Tuning a minibinder against a bacterial DUF5655 protein

The target, a bacterial DUF5655 domain-containing protein or one domain of it: MSDSNATQTRLEIISDRTKDAHARIQQDFQSINPVVGLNRRMRNVGFPVDTITIDCLQTRRRIIILLNDETPETVQYQFAFKDKDPSSEFKTIQFNELTEQMLYDWIVSYFSSDKN

The starting minibinder, 72 residues long: MSREELYNKYLPVFRRVVKKGGGVAALRKYMSDDELHDFLLELQRRLKDPKDLAAARKDAFIHFIRYFANNQ

Backbone model:
């Protein structure tokens, strides 16, 4: 995974934010243990997109984050399920809006739905 | 429609959608024959025009996101 420029940097930035949120979640909650996945395999089938997934194994819920080379200033995301294909509709935010705190809040809100 | 008939009709669409890895054969590194068959059936059901590559690419995008996430 040796991309030379902005795409790898964007993936590294979001990956680091996700890891920081994950670490805080593990400190703050005993029952939320998300599994983070990174993959570049969409590129193997012709899509210029990197994917980050955050899975709750207990609820089977999944947060999908897409980094599209064609729109580097934005991030697409969806609250989905591990066992279903995602909806065709992804929400869009600015890249700099997807902070570690926003990821933390997403994980708490979406993966704690039994409490909410 | 038989599995062979389905592949014959929609293989040209998939080869235009999938750039790396040689089309359908490359997909089989990442999904089972039954999963590919189910995907092609879904494409047949949704795609009103087999030449509509934009619709086919959108459907493939959705399926591959889940498939690669689940088969790491």
């Amino acid at each position: 995974m040796s991309d030379s420029n902005a795409t790898q940097t964007r993936l590294e930035i979001i990956s680091d934010r996700t890891k920081d949120a994950h670490a805080r979640i593990q400190q703050d909650f005993q029952s939320i243990n998300p599994v983070v996945g990174l993959n570049r395999r969409m590129r193997n089938v012709g899509f210029p997109v990197d994917t980050i997934t955050i899975d709750c194994l207990q609820t089977r819920r999944r947060i999908i984050i897409l980094l599209n080379d064609e729109t580097p200033e934005t991030v697409q995301y969806q609250f989905a399920f591990k066992d279903k294909d995602p909806s065709s509709e992804f929400k869009t935010i600015q890249f700099n809006e997807l902070t570690e705190q926003m990821l933390y809040d997403w994980i708490v809100s979406y993966f704690s739905s039994d409490k909410n | 429609m038989s599995r062979e008939e389905l592949y014959n009709k929609y293989l040209p669409v998939f080869r235009r959608v999938v750039k790396k890895g040689g089309g359908v054969a490359a997909l089989r590194k990442y999904m089972s024959d039954d999963e590919l068959h189910d995907f092609l059936l879904e494409l047949q059901r949704r795609l009103k025009d087999p030449k509509d590559l934009a619709a086919a690419r959108k459907d493939a995008f959705i399926h591959f996101i889940r498939y690669f996430a689940n088969n790491q």

The site on the target combines a helix bearing R41, M42 and V45, the adjoining G46 and F47, strand residues R62, I64 and L66, and a loop running from K82 to F90. The binder meets it mainly with helix 4. All structures and binding effects here are model predictions, not experimental findings.

What happens with D33E, which lengthens an acidic side chain in binder helix 3 that has no steady contact with the target? The candidate ranks better and becomes the running best. E33 makes no lasting contact either, so the interface does not explain the gain. Glutamate generally suits helices better than aspartate, which may help the fold.

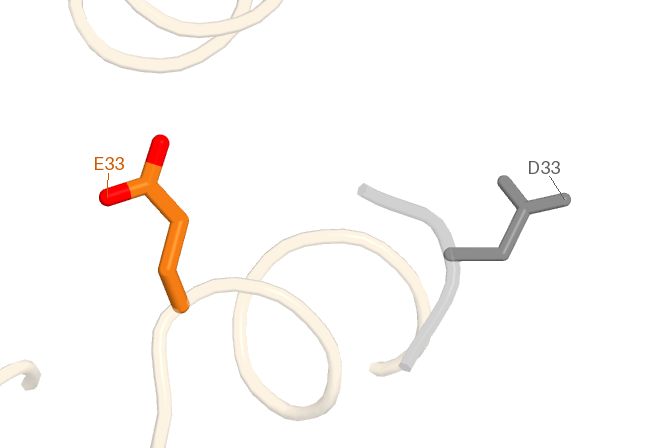
D33E, with no target residue near enough to draw; close-ups show the old side chain in gray, the new in orange and target residues in blue. Here and below, any dashes link polar atoms that lie close in one sampled model; the text counts only contacts that most of the models share.

How does R66N fare? Binder R66, in helix 4, lies against target D83, K84 and D85, forming a salt bridge with D85 and a hydrogen bond to the D83 backbone. This candidate is expected to be a weaker binder and is set aside. N66 hydrogen-bonds to target R62 and the backbones of F81 and K84, but these bonds apparently cannot replace a long, positive side chain on an acidic loop.

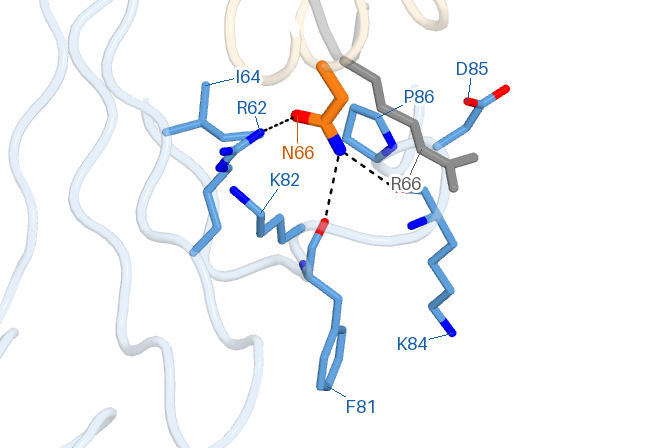
R66N with target R62, F81, K84 and D85.

What about H63F together with N71S? In the running best, binder H63 in helix 4 has no steady target contact, while N71 in the tail makes a backbone hydrogen bond to target R41. The pair ranks better, and both mutations are carried forward. Neither new residue holds on to the target, but binder F14, V18 and K19 in helix 1 gain contacts with target V45, as others, including binder L41 on V45, lapse. Neither mutation can be credited alone.

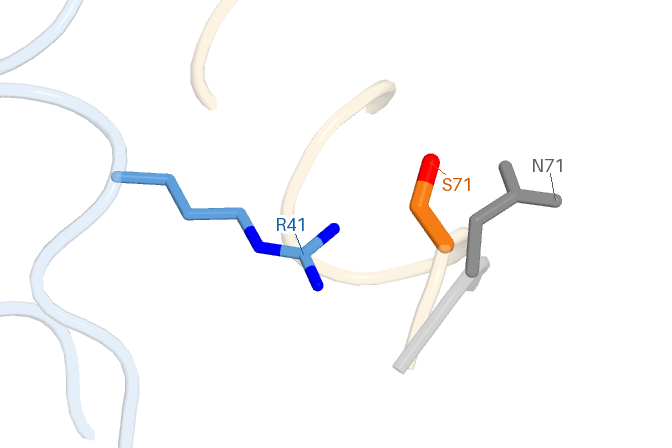
N71S beside target R41.

Do K19T and R46H help? Binder K19 in helix 1 rests on target G46 and F47 and shares a backbone hydrogen bond with V45; binder R46 in helix 3 forms a salt bridge with target D85. The result ranks worse and is dropped. T19 keeps the backbone bond and adds one to G46 but leaves F47, while H46 meets D85 with a hydrogen bond in place of the salt bridge. Lost packing, lost charge or both could be responsible.

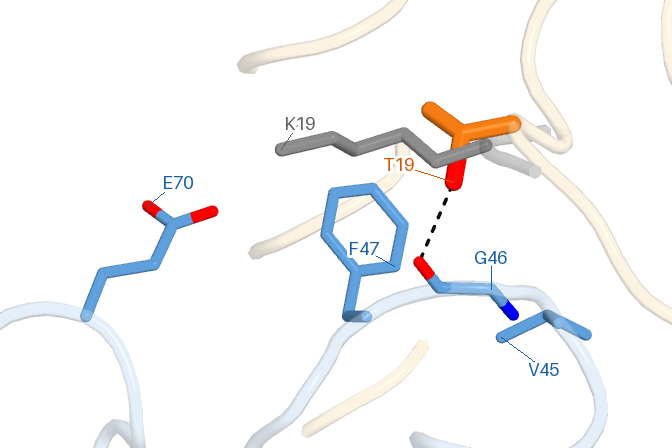
K19T with target V45, G46 and F47.

Is L27Y an improvement, given that binder L27 in helix 2 nestles against target N44 and V45? The prediction is a weaker binder, so leucine stays. Y27 has no steady target contact, and binder F14 and K19 lose their hold on target V45. The larger ring probably fits poorly where leucine sat.

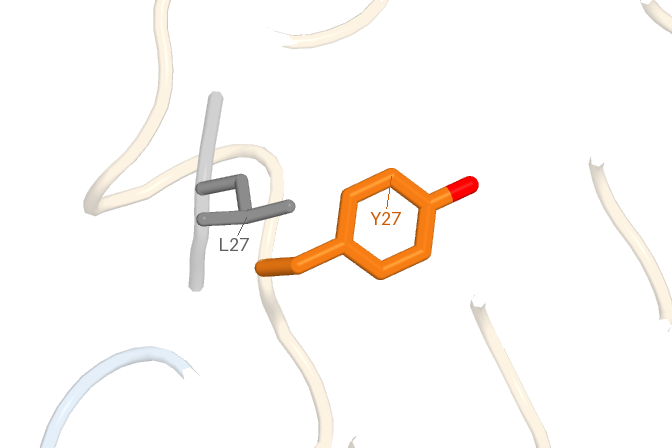
L27Y, with the old binder laid onto the new pose and no target residue in range.

What does R66K do, where the binder's arginine now touches target K84, D85 and P86, with its salt bridge to D85 and hydrogen bond to D83? It ranks about the same, and the running best keeps arginine. Lysine preserves the packing and salt bridge but loses the hydrogen bond. This suggests that reach and positive charge matter more than that particular bond.

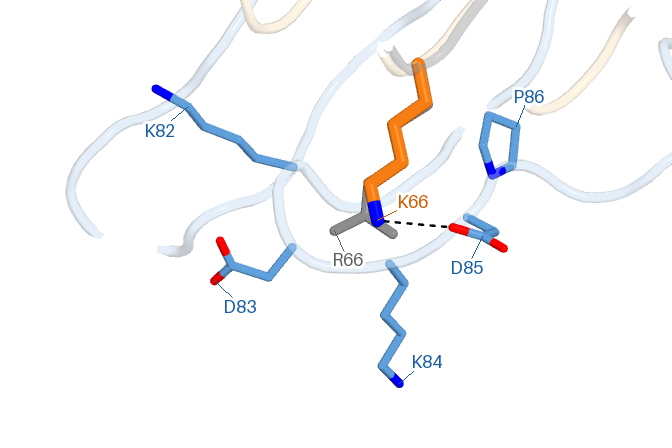
R66K with target D83, K84, D85 and P86.

How do K20T and F68W perform together? Binder K20 in helix 1 only grazes target G46, whereas F68 in helix 4 sits against target R41, M42 and V45. This candidate ranks far worse and is discarded. The pose shifts, T20 has no steady contact, and W68 keeps R41 and M42 but loses V45, as do binder F14, V18 and K19. Tryptophan may be too bulky here, though K20T could share the blame.

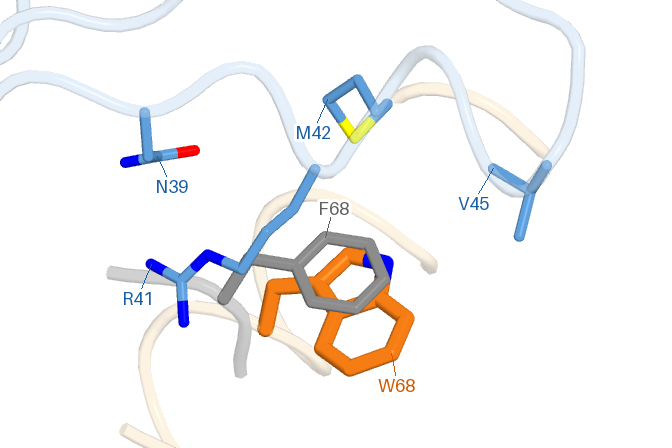
F68W with target R41, M42 and V45.

What follows from M31L, in a binder loop, and L40F, in helix 3, when neither original residue steadily touches the target? The candidate is expected to be a stronger binder and becomes the running best. The new side chains also stay off the target. Elsewhere, binder R28 gains a salt bridge with target D85, and binder L41 and Q44 settle on target V45 and F47, while helix 1 lets go of V45. Repacking within the binder may change how it presents its helices.

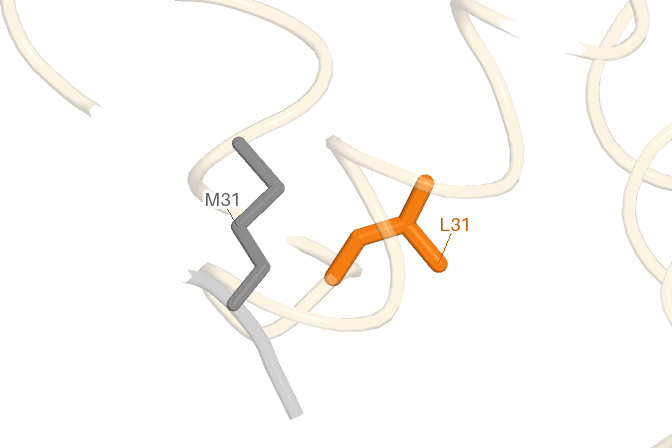
M31L, with the old binder laid onto the new pose and no target residue close by.

Can R66N work on this new background alongside S71N? Binder R66 still bridges to target D85 and lies along D83 and K84, and S71 just brushes target R41. The combination ranks far worse and is not kept. N71 regains its backbone hydrogen bond to R41, and N66 hydrogen-bonds to D85 and touches P86. The missing salt bridge is the likelier cause, given the earlier result with R66N.

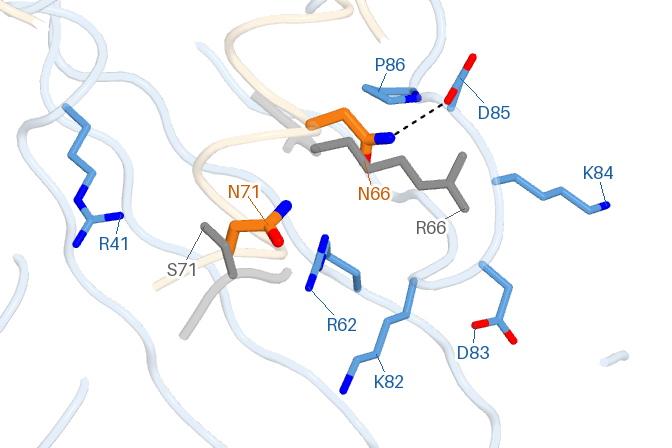
R66N and S71N with target R41, D83, D85 and P86.

And if R66N comes with N8E? Binder N8 in helix 1 has no steady target contact, while R66 holds the acidic loop as before. A much weaker binder is predicted, and the running best stands. E8 stays off the target, and N66 bonds to target R62 and the F81 and K84 backbones while touching P86. Again, neutral hydrogen bonds seem a poor trade for the charge pair.

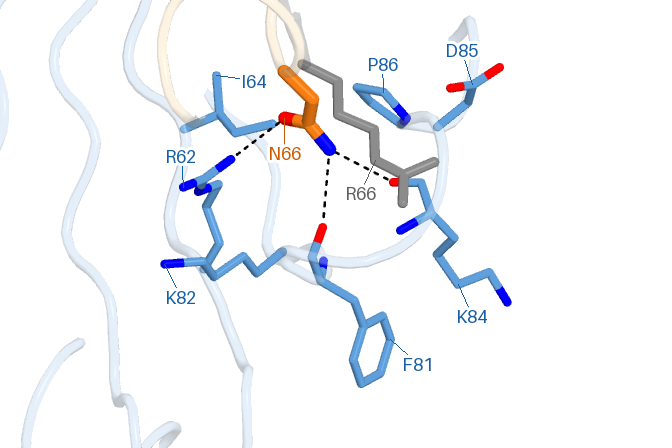
R66N with target R62, F81, K84 and P86.

What does R66N do alone on this background, replacing the binder arginine that spans target D83 to D85? It ranks far worse and is rejected. N66 hydrogen-bonds to target D85 and touches P86, but the salt bridge and the packing on D83 and K84 are gone. This mutation is therefore enough to produce a drop like those of the two preceding pairs.

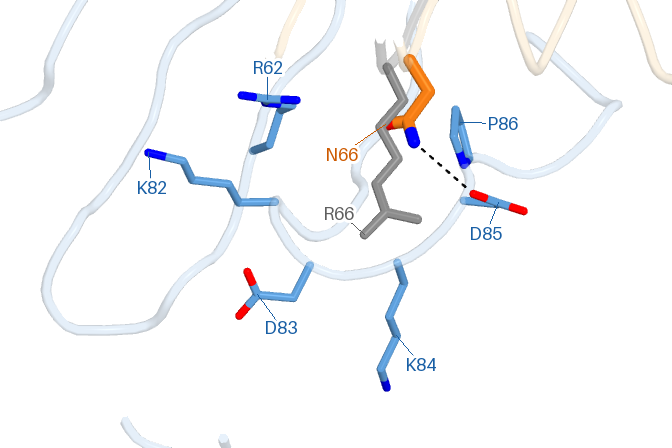
R66N with target D83, K84, D85 and P86.

Where do F61P and S71K lead? Binder F61 in helix 4 fits against the hydrophobic target residues M42, F47 and L66, and S71 hardly reaches target R41. The candidate ranks far worse and is abandoned. No reliable pose emerges, so new contacts cannot be read. Proline is the natural suspect, since it removes the ring and tends to break helices, but lysine near the positive R41 may contribute.

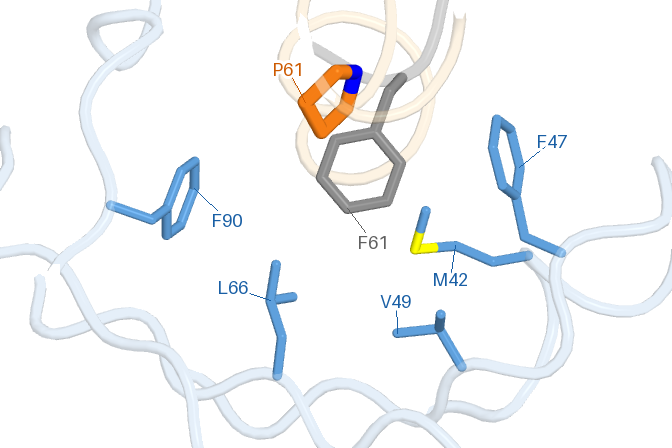
F61P with target M42, F47 and L66.

Would Q44M suit binder helix 3, where the glutamine rests on target F47 and hydrogen-bonds to the V45 backbone? It is expected to be a weaker binder, so Q44 remains. M44 finds no steady contact, and binder R57 loses its hydrogen bond to target G46. The exposed backbone here probably favors a polar partner, which methionine cannot supply.

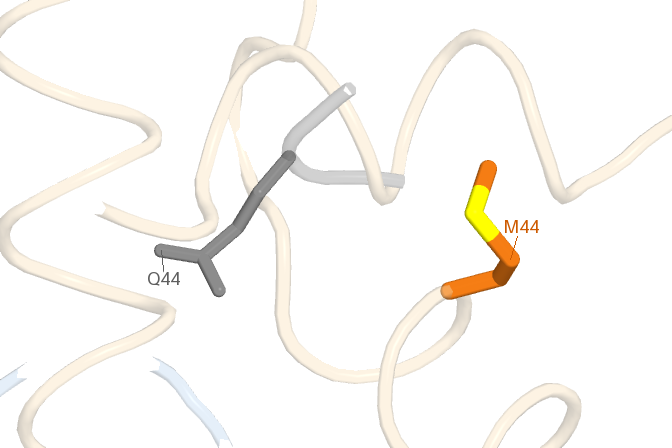
Q44M, with the old binder laid onto the new pose and no target residue near enough to show.

What if Q44M and R66N are combined, changing both the binder's contact with target V45 and F47 and its contact with D83 to D85? The candidate ranks worse, and neither mutation is adopted. M44 again stays off the target, and N66 meets target D85 and P86 without a salt bridge. The contacts do not explain why the drop is smaller than with R66N alone.

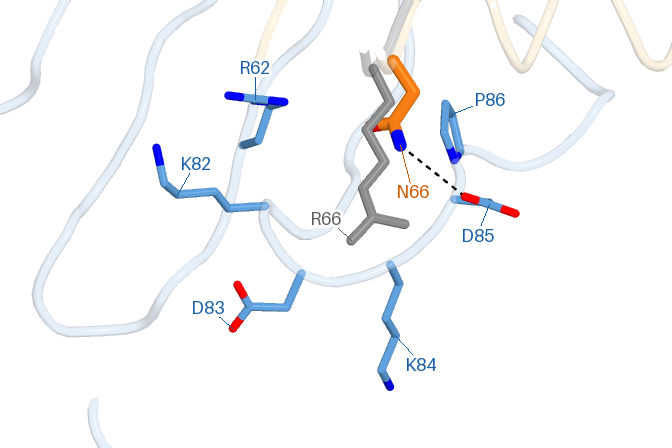
R66N beside target D83, D85 and P86.

How about H37F with S71N? Binder H37 in helix 3 has no steady target contact, and S71 only skims target R41. This pair ranks worse and is left behind. F37 stays off the target, while N71 restores the backbone hydrogen bond to R41. Binder helix 1 returns to target V45 as binder R28, L41 and Q44 lose contacts, but a similar exchange accompanied the gain with H63F and N71S, so the cause is unclear.

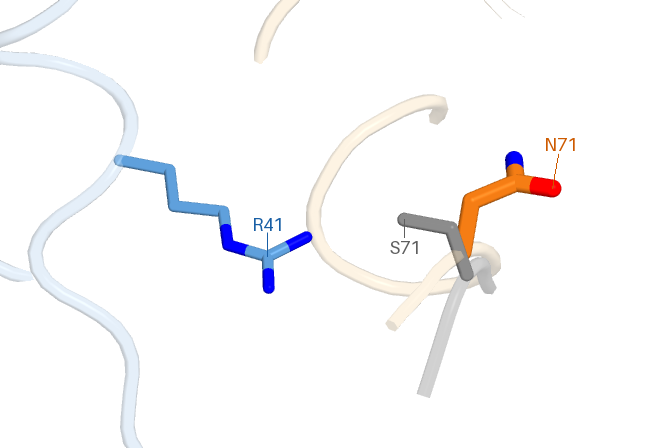
S71N next to target R41.

What comes of I65D with R66L in helix 4? Binder I65 tucks against target M42, I64 and P86, and R66 pairs with target D85. The candidate is expected to be a far weaker binder and is discarded. Its placement is too uncertain to assign contacts. Either mutation could be costly: aspartate brings charge into a hydrophobic patch, and leucine removes it beside an acidic loop.

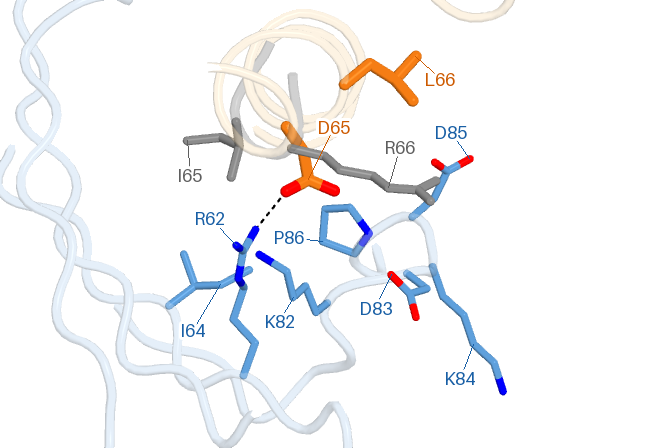
I65D and R66L with target I64, D83, D85 and P86.

Does the single added hydroxyl of F68Y matter? Binder F68 lies on target R41, M42 and V45, and its backbone hydrogen-bonds to R41. The candidate ranks far worse, so phenylalanine is retained. Y68 touches the same residues, but the backbone bond disappears, as does the salt bridge from binder R28 to target D85. Together with the tryptophan result, this suggests little room for a larger or more polar ring, though the contacts hardly explain so large a drop.

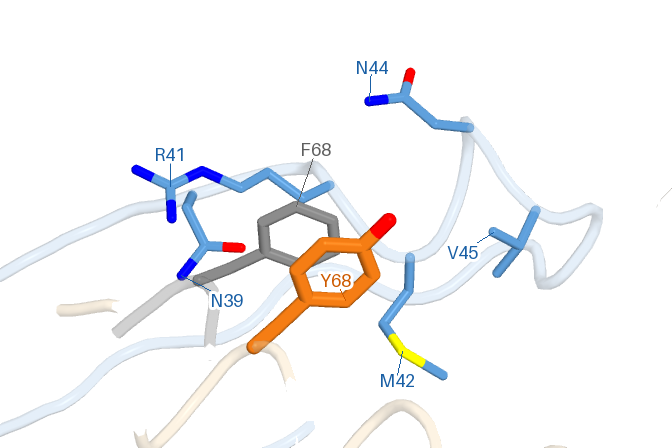
F68Y with target R41, M42 and V45.

What is the effect of N70R at the end of binder helix 4, where asparagine hydrogen-bonds to target R62? It ranks worse and is not carried forward. The pose shifts, and R70 makes no steady contact. A positive side chain is probably unwelcome near target R62 and K82.

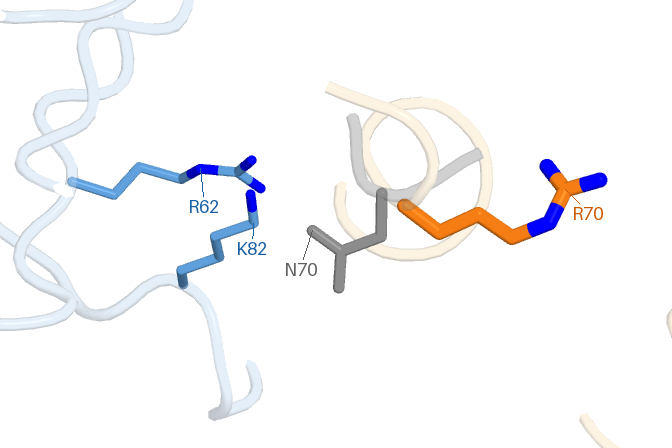
N70R with target R62 and K82.

The best design overall carries M31L, D33E, L40F, H63F and N71S. It ranks far better than the start, and its interface is predicted with confidence. Its sequence is: MSREELYNKYLPVFRRVVKKGGGVAALRKYLSEDELHDFFLELQRRLKDPKDLAAARKDAFIFFIRYFANSQ

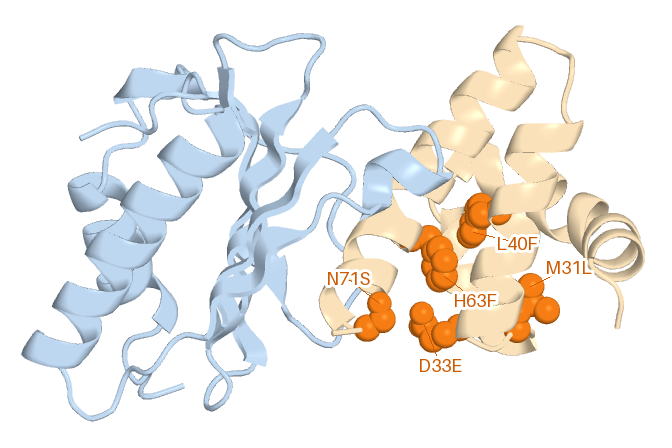
The final complex, with the target in pale blue, the binder in pale orange and side chains that differ from the start as orange spheres.

The predictions favor a hydrophobic face on helix 4, with binder F61, F64, I65 and F68 covering target M42 and its neighbors V45, F47, I64 and L66, and binder I62 resting on target P86. Position 68 does best as phenylalanine. Proline at 61 and aspartate at 65 look best avoided, although each was tried only in a pair.

Around that core, the predictions favor a long, positive side chain at binder position 66, arginine or lysine, to meet target D85, which binder R28 also reaches. They favor polar partners for the target's V45 and G46 backbone, supplied by binder Q44 and R57, and asparagine over arginine at 70, facing target R62. Asparagine at 66, methionine at 44 and tyrosine at 27 are disfavored. None of the retained mutations steadily touches the target, so the computed gains appear to come from keeping these interface residues and adjusting the binder around them.